Designing a minibinder for a dioxygenase ferredoxin subunit

The target is the ferredoxin subunit of phenylpropionate dioxygenase from Pseudonocardiaceae.

Target sequence: MTRGIDHAIPVCSVDELQDGEAVRVPREQAGTADDITVFNDNGEYFALNDTCTHASASLAEGWVEDGQVECPLHSGAFCLRTGEALGLPAVTDTVAHRVDVLGRIVFLLPDESQLTDGSGHEPA

Starting binder: QSLYEEIMYMIIKLMAKAFAKEFGVDYEEMYEEFEEFMYEYYEENIGDDDSEEAMAEFIENIDEYYDMMAEKYEELKAQQ

In silico complex, binder last:
Amino acid sequence: MTRGIDHAIPVCSVDELQDGEAVRVPREQAGTADDITVFNDNGEYFALNDTCTHASASLAEGWVEDGQVECPLHSGAFCLRTGEALGLPAVTDTVAHRVDVLGRIVFLLPDESQLTDGSGHEPA
Amino acid sequence: QSLYEEIMYMIIKLMAKAFAKEFGVDYEEMYEEFEEFMYEYYEENIGDDDSEEAMAEFIENIDEYYDMMAEKYEELKAQQ
């Protein structure tokens, strides 16, 4: 079943996430195993697991350019659209998540493979 | 506490934050303004409809409300 807007997480307004910027969504808010970082690259929005698979670094601190983010600790890069590791030292793909923009609000739709919480049956 | 209600409150917070920053106005006043819009919208249009279509329509409408308020504030700034 394809998840719709009712499983989306509002992240920020488009005005608050400029080209080349990133915002990290805490895993507790996303309901996921890792924090998820949302990126703006040239007016397109992407999301990846925050933790670089090569090193324990936050991709929110990385360099965004031309559809890629480079890990701040190493030259490893990941494709923003797919999560594919683009060469050494990054050899293990990360997970890409869906991002939708509706109105002026950026929404994160976490990939089901990364969810740690059930379908909303969990009490606080 | 439906998931849709939580999402709507998050949207209102983001709208108020963006508006307050853009126009240099008080966040709490803008939050109350967008929250009031939400309550009136749901009383007039849907009540308990929490479908994806209803949520998308709400987002479109509150976004238009944002633009309307923005135009008013631009006009007020131009007069001063």

All structures and changes in binding described here come from computation, not from experiment.

Q: The binder's E52 hydrogen-bonds to the target's G4 backbone, near the like-charged D6, and both E52 and M55 rest on the target's I5. What do E52S and M55D do?

A: They are predicted to weaken binding, and no reliable pose emerges. Aspartate is probably a poor substitute for methionine against hydrophobic I5, though either replacement could be responsible.

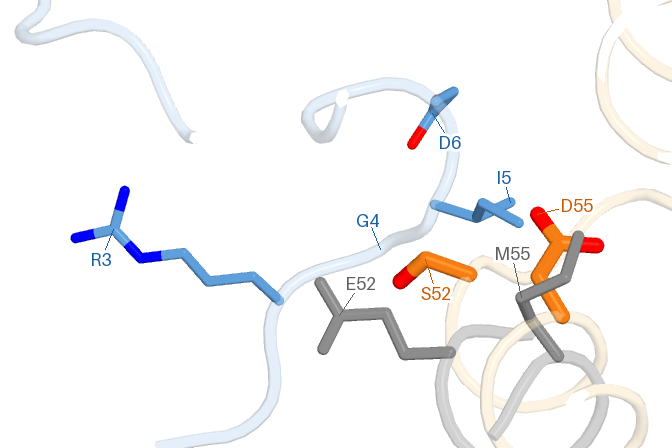
E52S and M55D near the target's G4, I5 and D6, with old side chains gray, new ones orange and target residues blue. Each close-up shows one of several predicted models, with close polar atoms joined by dashes; a bond that most other predictions lack is treated as absent in the text.

Q: The binder's A56 only grazes the target's L102. How does A56I fare?

A: It scores above the start and is kept. Isoleucine still hardly reaches L102, but the binder's I59 gains packing on the target's I5, and E52 a hydrogen bond to its backbone. The added bulk may help indirectly by settling this helix.

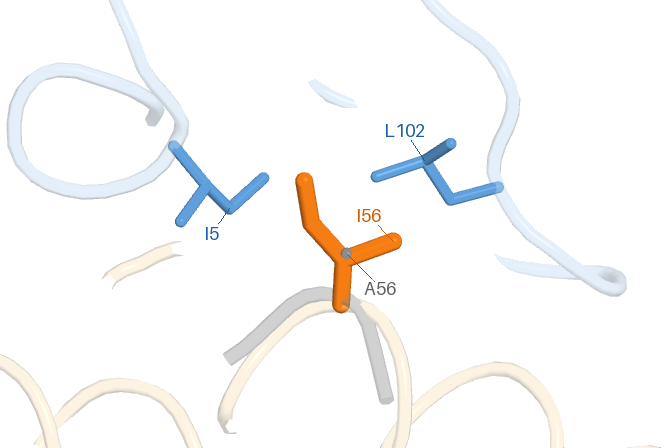
A56I with the target's I5 and L102.

Q: The binder's I7 brushes the target's I5, P10 and nearby residues, while D63 lies on the target's G103 and forms hydrogen bonds and a salt bridge with R104. What follows from I7M with D63A?

A: Predicted binding is about unchanged, so neither is kept. Methionine packs on I5 and P10, while alanine loses the bonds to R104. A gain may be cancelling a loss.

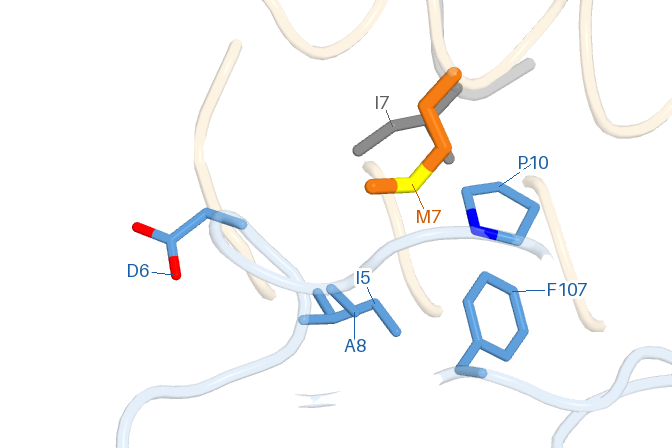
I7M with the target's I5, A8 and P10.

Q: The binder's M10 sits on the target's P10, and I11 on its F107. What about M10Y with I11M?

A: The pair comes out behind in the prediction. Both new residues touch P10, and tyrosine hydrogen-bonds to the target's Q29, but the binder's M15 and I59 lose packing on the target's R104 and I5, respectively. Local gains may be disturbing the wider fit.

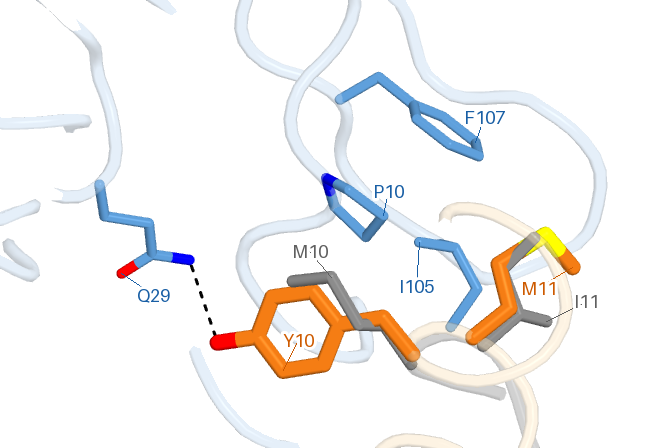
M10Y and I11M with the target's P10, Q29 and F107.

Q: The binder's E52 lies against the target's G4 and I5, and D63 holds its R104. What happens with E52G and D63A?

A: This variant is predicted to bind far worse, with no trustworthy pose. D63A was tolerated alongside I7M, so suspicion falls on helix-loosening glycine, or on weakening both anchors at once.

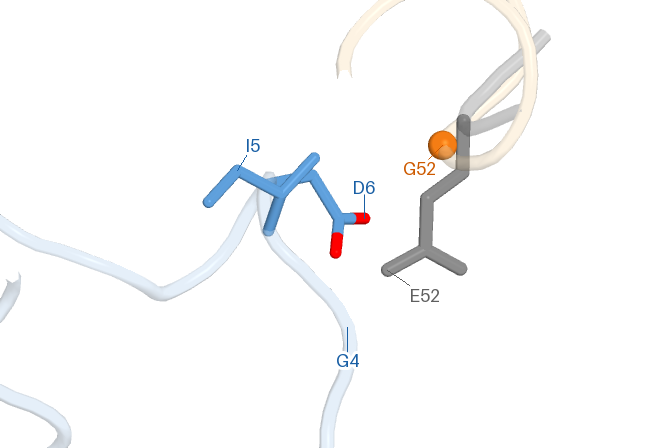
E52G, overlaid on the earlier pose, with the target's G4, I5 and D6.

Q: The binder's Y4 leans on the target's D6, and Y66 on its R104. How do Y4W and Y66R compare with the best design so far?

A: They score far below it, and the binder's placement becomes uncertain. An arginine beside R104 could be repelled, although the bulky tryptophan may also contribute.

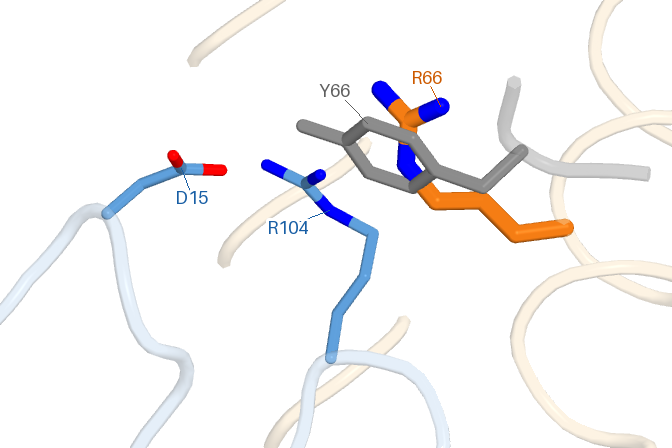
Y66R with the target's D15 and R104.

Q: The binder's I7 lightly touches the target around I5 and P10, and E32 has no lasting target contact. What do I7M and E32K bring?

A: They are predicted to strengthen binding, and both carry forward. Methionine packs on the target's I5, A8 and P10, plausibly thanks to its longer, flexible chain. Lysine makes no steady contact, so its share is unknown.

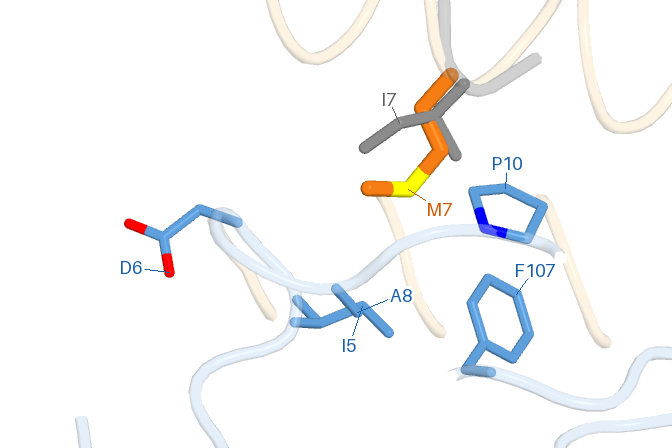
I7M with the target's I5, A8 and P10.

Q: The binder's L14 covers the target's P10, V11, C12 and I105, and D63 pairs with its R104. What is the effect of L14Y with D63L?

A: The prediction puts them far behind, without a dependable pose. Tyrosine may be too large for this patch, and leucine cannot form a salt bridge.

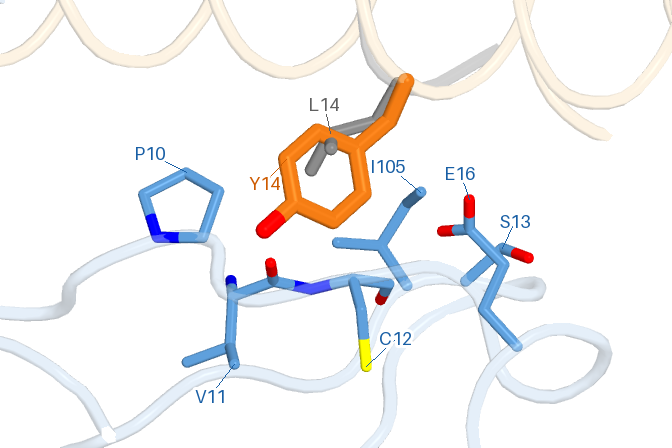
L14Y, overlaid on the earlier pose, with the target's P10, V11, C12 and I105.

Q: The binder's M15 rests on the target's R104 and I105, and I59 on its L102 and F107. Where do M15I and I59T lead?

A: They are predicted to weaken binding greatly, leaving the pose unresolved. Isoleucine may lack methionine's reach, and the smaller, polar threonine probably covers the hydrophobic residues less well.

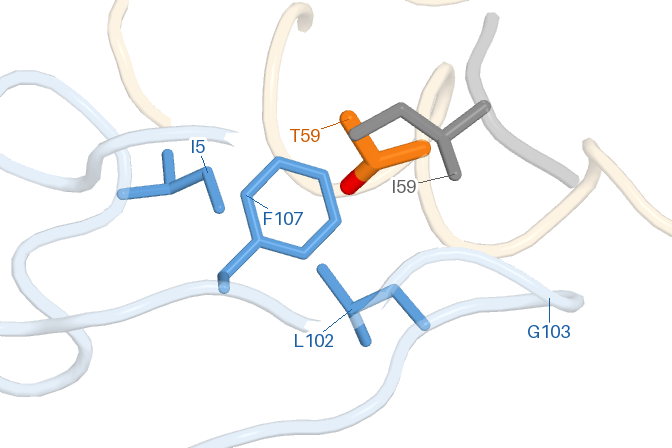
I59T, overlaid on the earlier pose, with the target's L102 and F107.

Q: The binder's L3 scarcely meets the target's D6, while D63 is salt-bridged to its R104. How does this round's pair, L3R and D63Q, do?

A: It is predicted to bind worse. Arginine hydrogen-bonds to the backbone of D6 and glutamine to that of R104, but the salt bridge is gone. That loss may contribute, though it was tolerated alongside I7M.

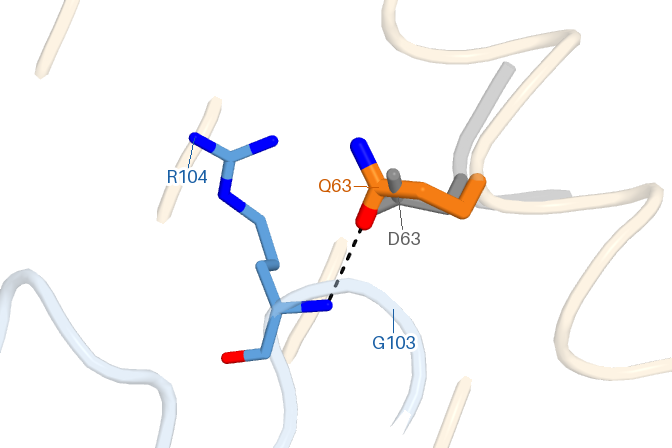
D63Q with the target's G103 and R104.

Q: The binder's L14 spans the target's P10 to C12 and I105, and D63 bonds with its R104. What comes of L14I with D63S?

A: The prediction is roughly level, and neither is kept. Isoleucine also reaches the target's S13, while serine keeps a hydrogen bond to the R104 backbone without the salt bridge. Extra packing may offset the lost charge pair.

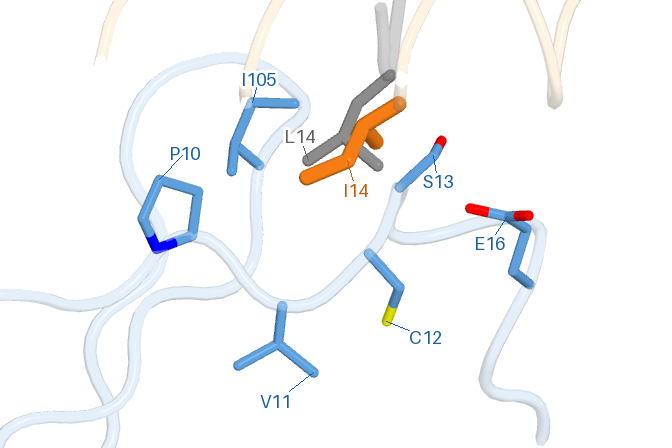
L14I with the target's P10 to S13 and I105.

Q: The binder's Y4 touches the target's D6, and L14 the patch around its V11. What if Y4R accompanies L14I?

A: The pair comes out ahead in the prediction and becomes the best design so far. Isoleucine again reaches the target's S13, and the binder's I11 gains packing on the target's I105. Arginine merely skims the target's I5, though its charge may suit this acidic protein. Neither can take sole credit.

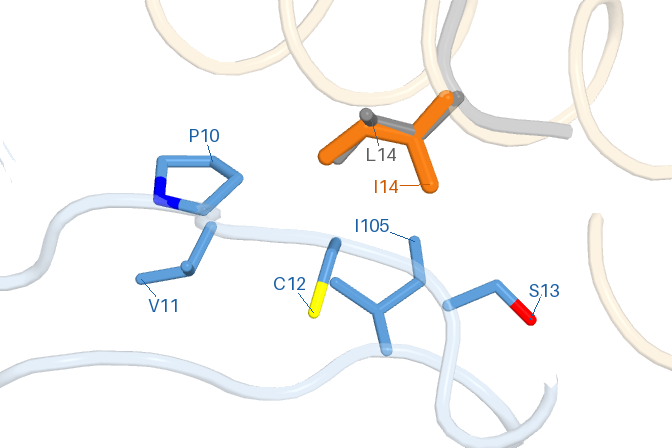
L14I with the target's P10 to S13 and I105.

Q: The binder's A18 is just within reach of the target's S13. What does A18N change?

A: Predicted binding hardly moves, and alanine stays. Asparagine hydrogen-bonds to the target's S13 and D15, but such bonds may only replace those made with water.

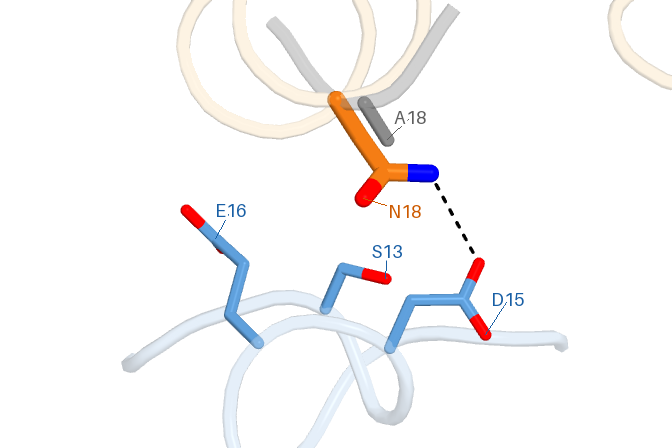
A18N with the target's S13 and D15.

Q: By now the binder's L3 has no stable target contact, and E52 only brushes the target's R3. What do L3F and E52D do?

A: They score about the same and are dropped. Phenylalanine rests on the target's D6, and aspartate on its I5 but near the like-charged D6. These peripheral contacts may matter little, or cancel.

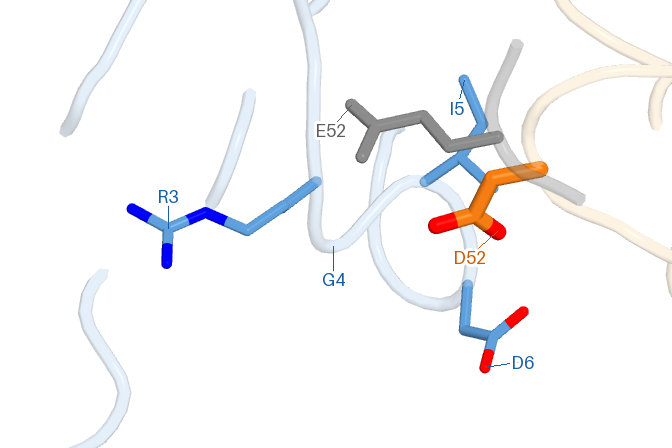
E52D with the target's R3, I5 and D6.

Q: The binder's Y66 lies against the target's R104. How does Y66H fare?

A: It is predicted to bind worse. Histidine still meets R104, but the binder's D63 loses a backbone hydrogen bond there and M55 leaves the target's I5. Tyrosine's larger ring probably supports the arginine better.

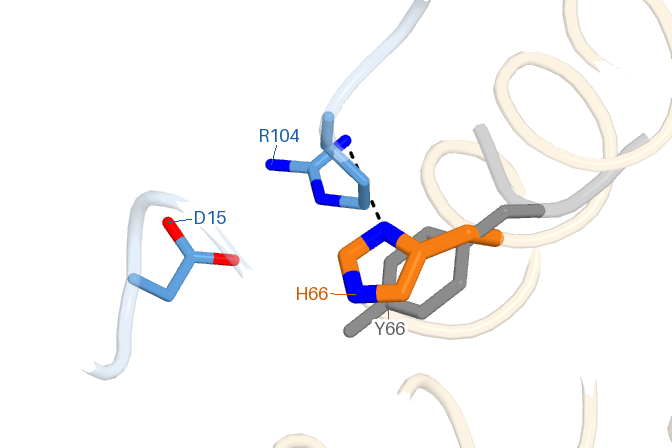
Y66H with the target's D15 and R104.

Q: The binder's D67 forms a salt bridge with the target's R104. What about D67E?

A: There is little predicted change, and aspartate stays. The longer glutamate hardly touches R104, suggesting that this bridge is dispensable while the binder's D63 remains.

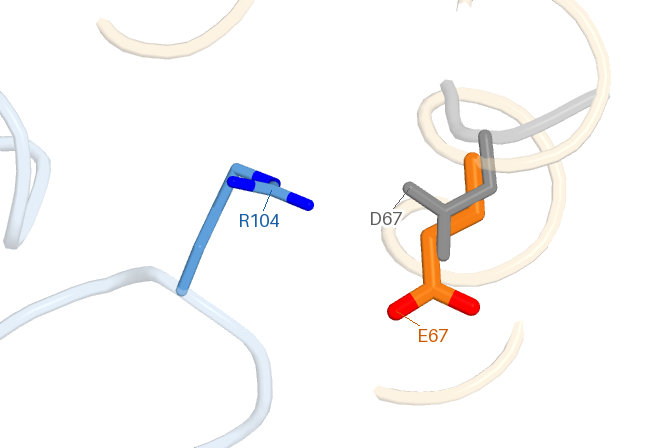
D67E with the target's R104.

Q: The binder's M7 packs against the target's I5 and P10, and I59 against its L102 and F107. What happens with M7F and I59W?

A: The variant scores far below the best design so far, with no convincing pose. One or both aromatic rings probably crowd the interface.

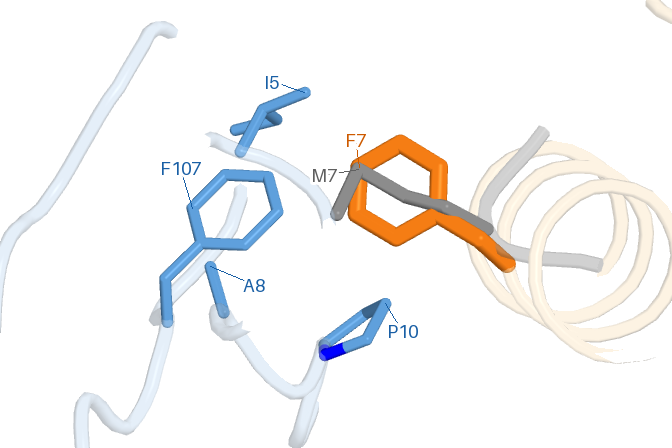
M7F with the target's I5, P10 and F107.

Q: The binder's M7 touches the target's I5 and P10, and M10 its P10 and Q29. What follows from M7I and M10I?

A: They fall far behind in the prediction. Both isoleucines keep P10, but they no longer pack on I5 or Q29, which suggests that methionine's reach matters at one or both positions.

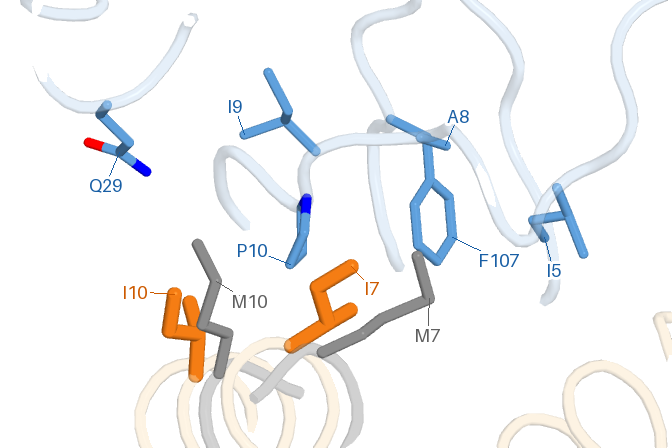
M7I and M10I with the target's I5, P10 and Q29.

Q: The binder's I59 sits on the target's L102 and F107. What does I59P do?

A: It is predicted to weaken binding. Proline keeps both contacts but probably distorts the helix, and one turn along, the binder's D63 loses a backbone hydrogen bond to the target's R104.

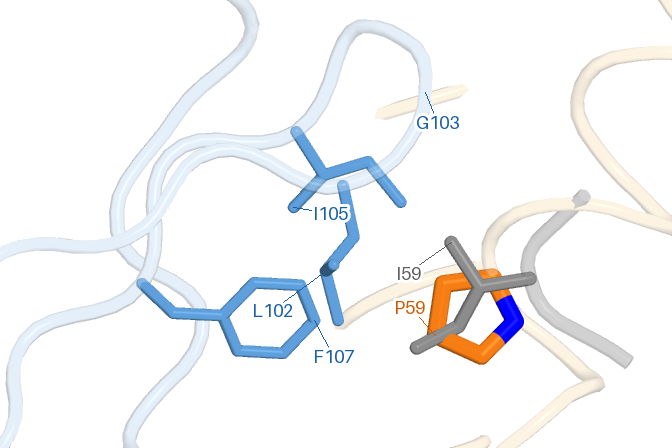
I59P with the target's L102 and F107.

The best design overall carries Y4R, I7M, L14I, E32K and A56I. It is predicted to bind far better than the start, with a confidently modelled interface.

Final binder: QSLREEMMYMIIKIMAKAFAKEFGVDYEEMYKEFEEFMYEYYEENIGDDDSEEAMIEFIENIDEYYDMMAEKYEELKAQQ

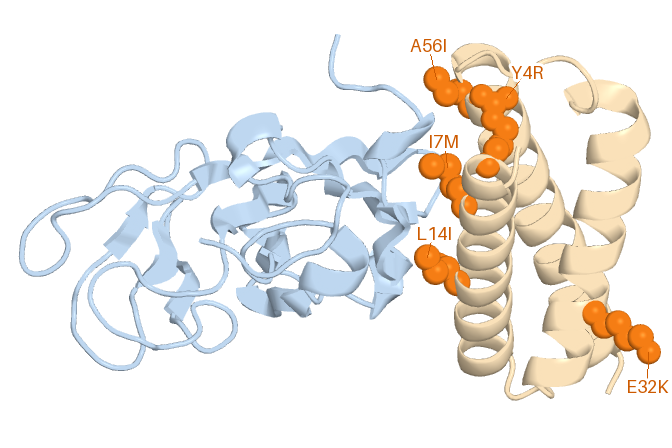
The final complex, with the target pale blue, the binder pale orange and the changed side chains as orange spheres.

The predictions favor moderately sized hydrophobic side chains over the target's I5, P10 to C12, L102, I105 and F107. On the binder, that means flexible methionines at 7, 10, 15 and 55 and isoleucines at 11, 14 and 59, supported by isoleucine at 56. The target's R104 is best served by the binder's Y66 ring and acidic D63, with D67 apparently less important, while the binder's K17 pairs with the target's E16.

The predictions disfavor proline at binder position 59 and histidine at 66. Less certainly, since these came in pairs, they discourage aromatic rings at 7, 10, 14 and 59, polar residues at 55 and 59, glycine at 52 and positive charge beside the target's R104. Extra hydrogen bonds at the edge of the interface bring no clear predicted gain.